# Nanobody substitutions against a HigA family antidote protein

The target is a HigA family addiction module antidote protein from Candidatus Brocadiales.

Target sequence: MTRQPTHPGEILKEDVFPALKLKPSKAAEALQISRQYMSDILNCHKPLTPFLCLKVGKLAGNGPELWMNMQSKYNLWEAQQNRENQKILAGVPTLKDLESTLKG

Starting nanobody, numbered sequentially along the chain: QVQLQESGGGLVQAGGSLRLSCAASAASVSFALMGWYRQAPGKERAAAAAAFSSGATYAADSVKGRFTISRDNAKNTVYLQMNSLKPEDTAVYYCAALDLSGRGYRYWGQGTQVTVSS

Predicted starting complex, target first:
Amino acid sequence: MTRQPTHPGEILKEDVFPALKLKPSKAAEALQISRQYMSDILNCHKPLTPFLCLKVGKLAGNGPELWMNMQSKYNLWEAQQNRENQKILAGVPTLKDLESTLKG
Amino acid sequence: QVQLQESGGGLVQAGGSLRLSCAASAASVSFALMGWYRQAPGKERAAAAAAFSSGATYAADSVKGRFTISRDNAKNTVYLQMNSLKPEDTAVYYCAALDLSGRGYRYWGQGTQVTVSS
Repeated sequence: MTRQPTHPGEILKEDVFPALKLKPSKAAEALQISRQYMSDILNCHKPLTPFLCLKVGKLAGNGPELWMNMQSKYNLWEAQQNRENQKILAGVPTLKDLESTLKG
Repeated sequence: QVQLQESGGGLVQAGGSLRLSCAASAASVSFALMGWYRQAPGKERAAAAAAFSSGATYAADSVKGRFTISRDNAKNTVYLQMNSLKPEDTAVYYCAALDLSGRGYRYWGQGTQVTVSS
């Protein structure tokens, strides 16, 4: 079982917004998103969309890629922890499995 | 496995200076973010300063102009130069590093005590 990756909301909440003196309501205004969505991001309940990563990258001054990479790793981990996904993945063949079937 | 080794903490008089260092033991890992975080007694841990691999840096308003963060990416080391120290800077200072080349984990050091006497 793998450890939970860092959600980008954690870095915004702990590092970026405090350094910029941005309370969540002002951050939501600056990023042109709802206060509820901002809260969900900071509580690690919802993902950054690619467009939000562009806006956050501009606001934070470090570009969108770091934010997308963080979110992608979190999303992958979340998908791996889902038991229904695990059952479905068990039925997905490897290329080697398919090669064995095709040689028949 | 990433281990962070902090050094440079200690006791200092108000107005004095300290330089904190934190070196990561994982030679082949490039960290997207390295930073210094502090926790005073009875308070939540809060970021003091952070440096992204892009060159962007942040500092908490309470330390702006007094603390300077820098990093040596080749050595996976981050530094915090702390000048004009005040008693309210007294805290345990933790180093942290975010590894996006792997699984996206943020690793933490054990902490180093900084005590500023009046």

All structures and effects on binding described here come from computational prediction, not from experiment.

## 1. Y105D

The CDR3 substitution Y105D is predicted to be strongly deleterious. In the parent sequence, Y105 lies against target R3, Q4 and P5 and hydrogen-bonds to the R3 backbone. The mutant cannot be placed reliably on the target, probably because aspartate is too short and polar to replace the ring.

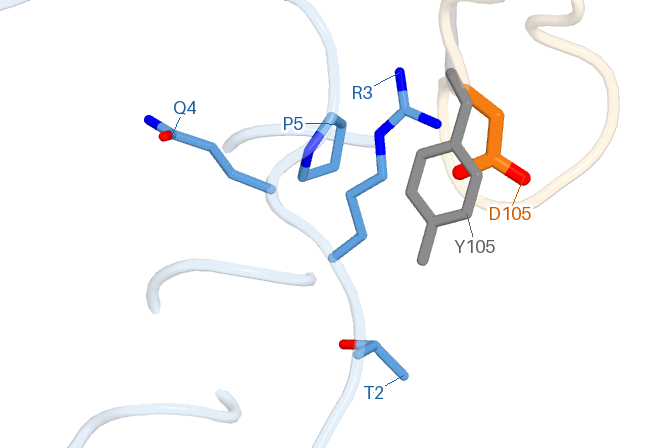
Y105D overlaid on the parent pose near target T2, R3, Q4 and P5, with the old side chain gray, the new one orange and target residues blue. These views use one predicted model apiece and draw its polar contacts as dashes; a bond that most other predictions lack is treated as absent in the text.

## 2. Y107D

Y107D, also in CDR3, is expected to enhance affinity. The tyrosine only grazes target R3, whereas aspartate forms a salt bridge with it. This charge pairing plausibly outweighs the contact lost between binder F52 and target W67. The mutant becomes the parent sequence.

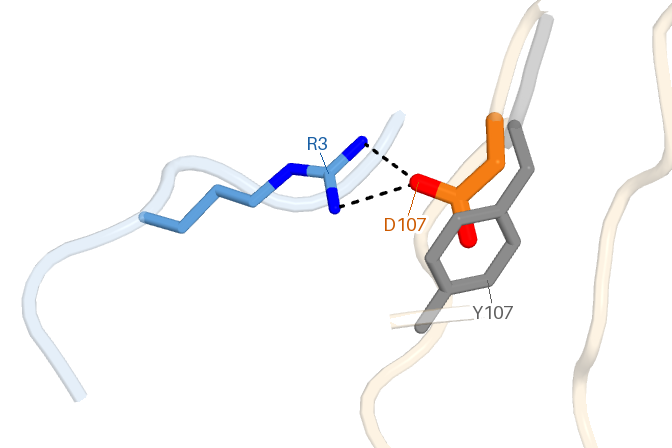
Y107D beside target R3.

## 3. L33M

In CDR1, L33M is predicted to be neutral. Methionine rests against target I11 just as leucine does, suggesting that either flexible hydrophobic side chain fills the space. The parent sequence keeps leucine.

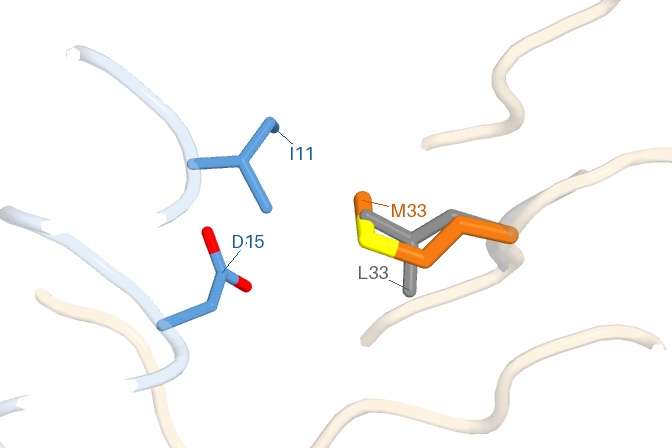
L33M with target I11 and D15.

## 4. L100M

With L100M in CDR3, the modelled interface improves. Leucine contacts target N69, M70 and K73; methionine keeps these and reaches L66, although the backbone hydrogen bond to K73 is lost. Elsewhere, binder F52 gains target N62 and W67, while binder A47 leaves target D15. The longer, unbranched chain may follow this helical surface more closely. L100M is carried forward.

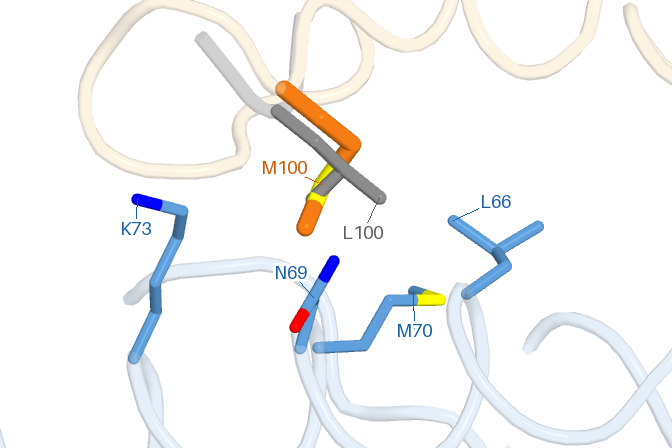
L100M with target L66, N69, M70 and K73.

## 5. Y58L

The CDR2 mutant Y58L scores above the parent sequence. Tyrosine contacts target A19 and A60 and hydrogen-bonds to the A60 backbone; leucine instead settles against D15, V16 and A19. Binder A56 gains target N62, while binder F52 loses target I11 and V16. A compact aliphatic group appears to suit this site, even without the hydrogen bond. Y58L joins the parent sequence.

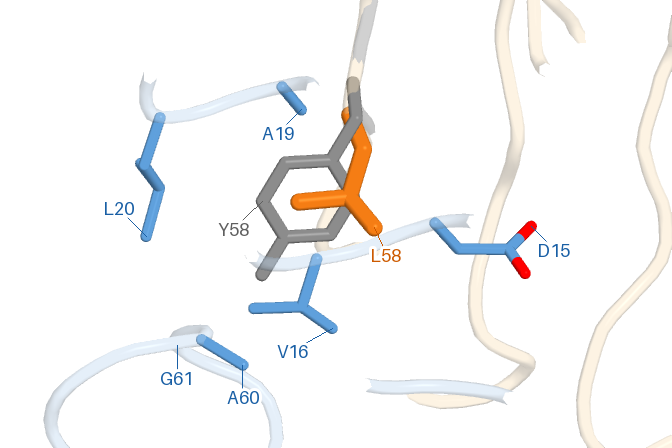
Y58L with target D15, V16, A19, L20, A60 and G61.

## 6. R106S

R106S in CDR3 is expected to reduce affinity sharply. The arginine forms salt bridges with target E10, E14 and D15, leans on I11, and makes backbone hydrogen bonds to R3 and T6. Serine offers this acidic cluster neither charge nor reach, which probably explains why no dependable complex is predicted. Arginine stays.

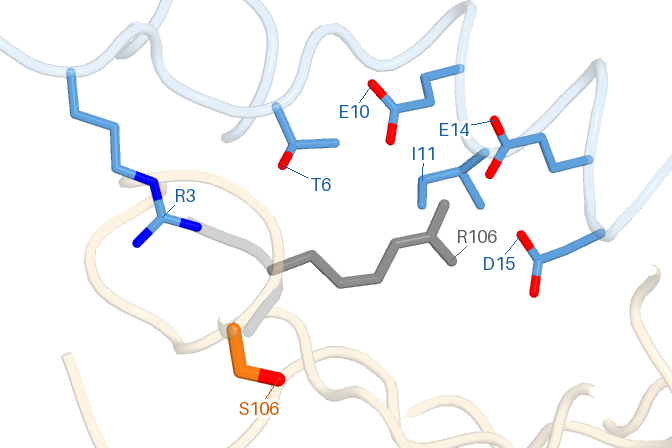
R106S overlaid on the parent pose near target R3, T6, E10, I11, E14 and D15.

## 7. A50K

Introducing A50K into CDR2 is expected to hurt badly. Alanine makes only marginal contact with target D15, and the mutant has no credible binding mode. Although lysine could in principle pair with aspartate, there may be too little room for it here. The substitution is discarded.

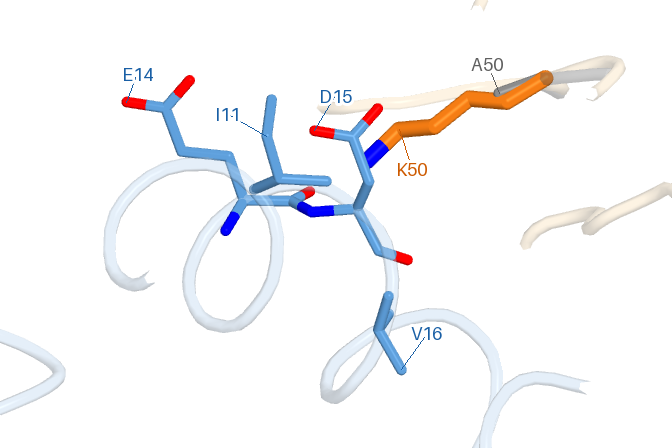
A50K overlaid on the parent pose near target I11, E14, D15 and V16.

## 8. L58F

L58F scores below the parent sequence. The CDR2 phenylalanine keeps target V16 and A19 and adds L20 and A60, but gives up D15. Binder F52 regains target I11 and V16, and binder A56 loses target N62. This partly restores the arrangement seen with tyrosine, suggesting that an aromatic ring seats the loop less favorably than leucine, which is retained.

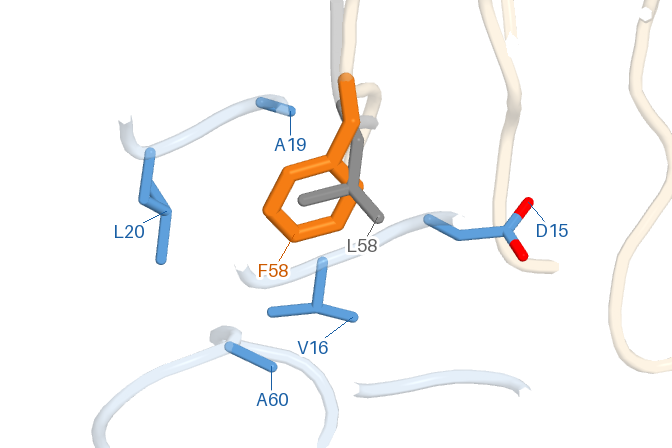
L58F with target D15, V16, A19, L20 and A60.

## 9. L33P

For L33P in CDR1, the predicted effect is severely deleterious. Leucine contacts target I11, whereas the proline mutant adopts no trustworthy pose. Proline shortens the side chain and constrains the backbone, and either could be responsible. It is not adopted.

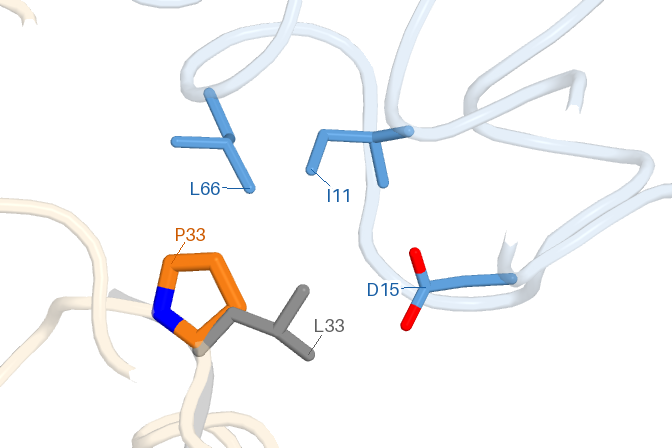
L33P overlaid on the parent pose near target I11, D15 and L66.

## 10. L33V

The modelled interface deteriorates with L33V. Valine loses leucine's contact with target I11 and only brushes L66. It remains hydrophobic but seems too short to span the gap, so the parent sequence is unchanged.

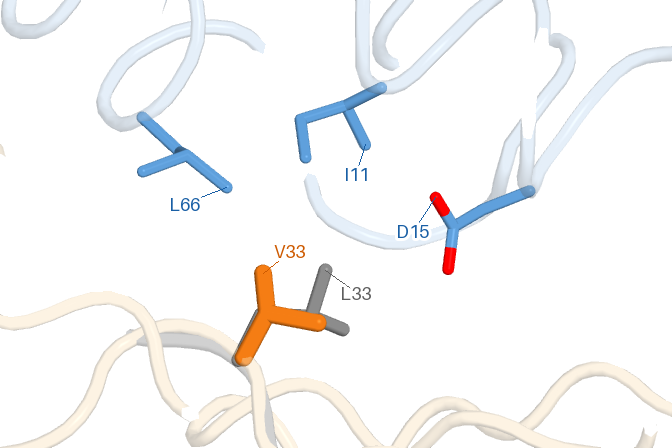
L33V with target I11, D15 and L66.

## 11. G104I

The CDR3 mutant G104I scores far below the parent sequence. Glycine forms a main-chain hydrogen bond with the backbone of target T6; isoleucine presses against T6 without that bond. Binder M100 also loses target L66 and N69, and binder S54 loses target N62. The branched side chain probably displaces the loop, and glycine is kept.

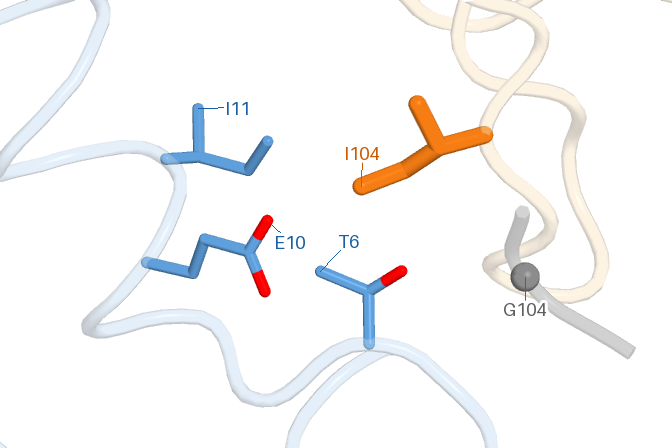
G104I near target T6, E10 and I11, with the parent binder overlaid on the mutant pose.

## 12. S54T

S54T in CDR2 leaves predicted affinity essentially unchanged. Serine lies against target N62, while threonine makes only a glancing contact, suggesting that this interaction contributes little. Serine remains.

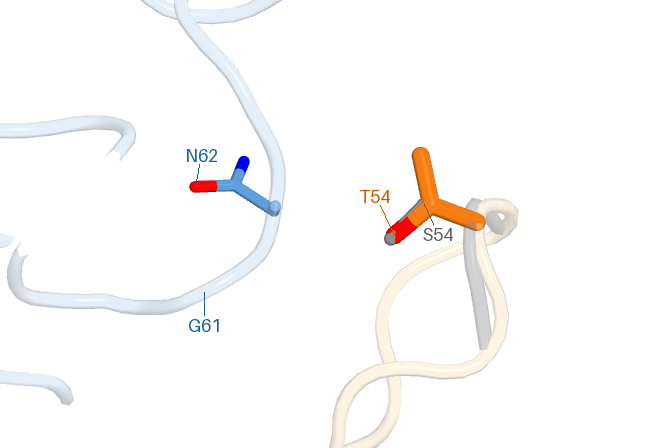
S54T with target G61 and N62.

## 13. G104P

G104P is predicted to be neutral. Unlike isoleucine, proline preserves the backbone hydrogen bond with target T6, and it adds contacts with P5, M70 and K73. Binder L98 and R103 gain target T6 and P5, respectively, and the binder M100 backbone bonds to target K73, while binder S54 loses target N62. These additions bring no net gain, but the tolerance of proline suggests that backbone pairing matters more than glycine itself. The parent sequence is retained.

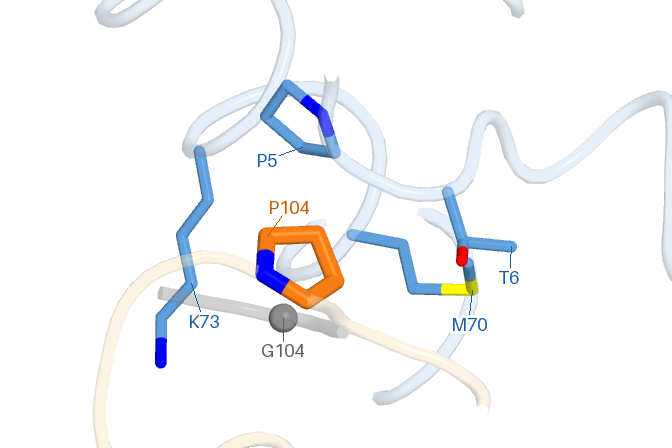
G104P with target P5, T6, M70 and K73.

## 14. R103N

The CDR3 mutant R103N scores level with the parent sequence. Both side chains only skim target P5 and K73, so the positive charge here appears dispensable. The substitution is not carried forward.

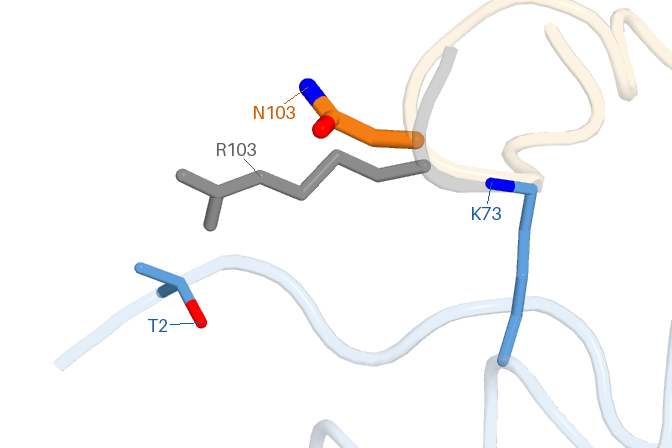
R103N with target T2 and K73.

## 15. F52L

F52L in CDR2 is expected to reduce affinity. Phenylalanine spans target N62, L66 and W67, but leucine reaches only N62. Binder L33 loses target I11 and binder A56 loses target N62. In the framework, binder Y37 gains contact with target E14 and binder R45 forms a salt bridge to it, apparently without making up for the lost hydrophobic surface. Phenylalanine stays.

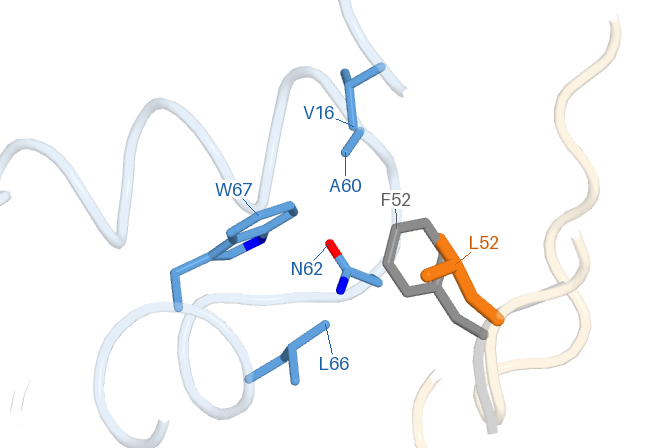
F52L with target V16, A60, N62, L66 and W67.

## 16. L33F

L33F is expected to hurt. The CDR1 phenylalanine keeps target I11 and adds D15, while binder F52 gains target A60. The contacts alone do not explain the decline, though a rigid ring may crowd the site beside the charged D15. Leucine is retained.

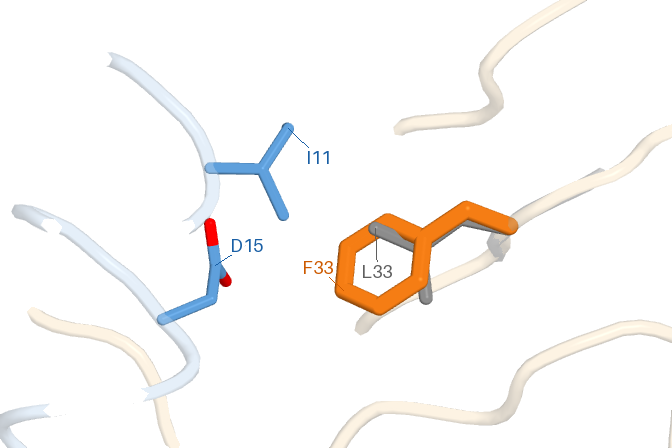
L33F with target I11 and D15.

## Final design and interface requirements

The best design carries Y107D, L100M and Y58L. It scores far above the starting nanobody, and its interface is predicted with confidence.

Final sequence: QVQLQESGGGLVQAGGSLRLSCAASAASVSFALMGWYRQAPGKERAAAAAAFSSGATLAADSVKGRFTISRDNAKNTVYLQMNSLKPEDTAVYYCAALDMSGRGYRDWGQGTQVTVSS

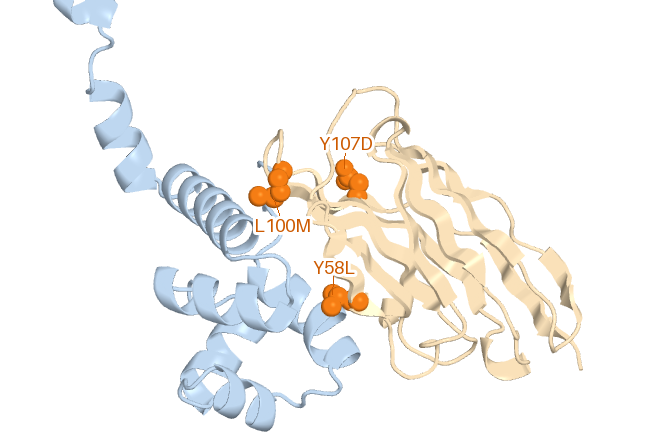
The final complex, with the target pale blue, the binder pale orange and side chains that differ from the start shown as orange spheres.

The predictions favor a CDR3 that complements the target's charges: arginine at binder position 106 for target E10, E14 and D15, and aspartate at 107 for target R3. They also favor tyrosine at 105 along target R3 to P5, and glycine or proline at 104 to preserve backbone pairing with target T6.

The preferred hydrophobic residues differ by site: methionine at binder position 100 against target L66, N69, M70 and K73; phenylalanine at 52 against target L66 and W67; leucine at 58 against target D15, V16 and A19; and leucine or methionine at 33 against target I11. Binder positions 54 and 103 tolerate the polar alternatives tested.

The models argue against small polar replacements at binder positions 105 and 106, isoleucine at 104, lysine at 50, leucine at 52, aromatic rings at 33 or 58, and valine or proline at 33. Overall, they favor matched charge, intact backbone pairing and a close fit over added bulk.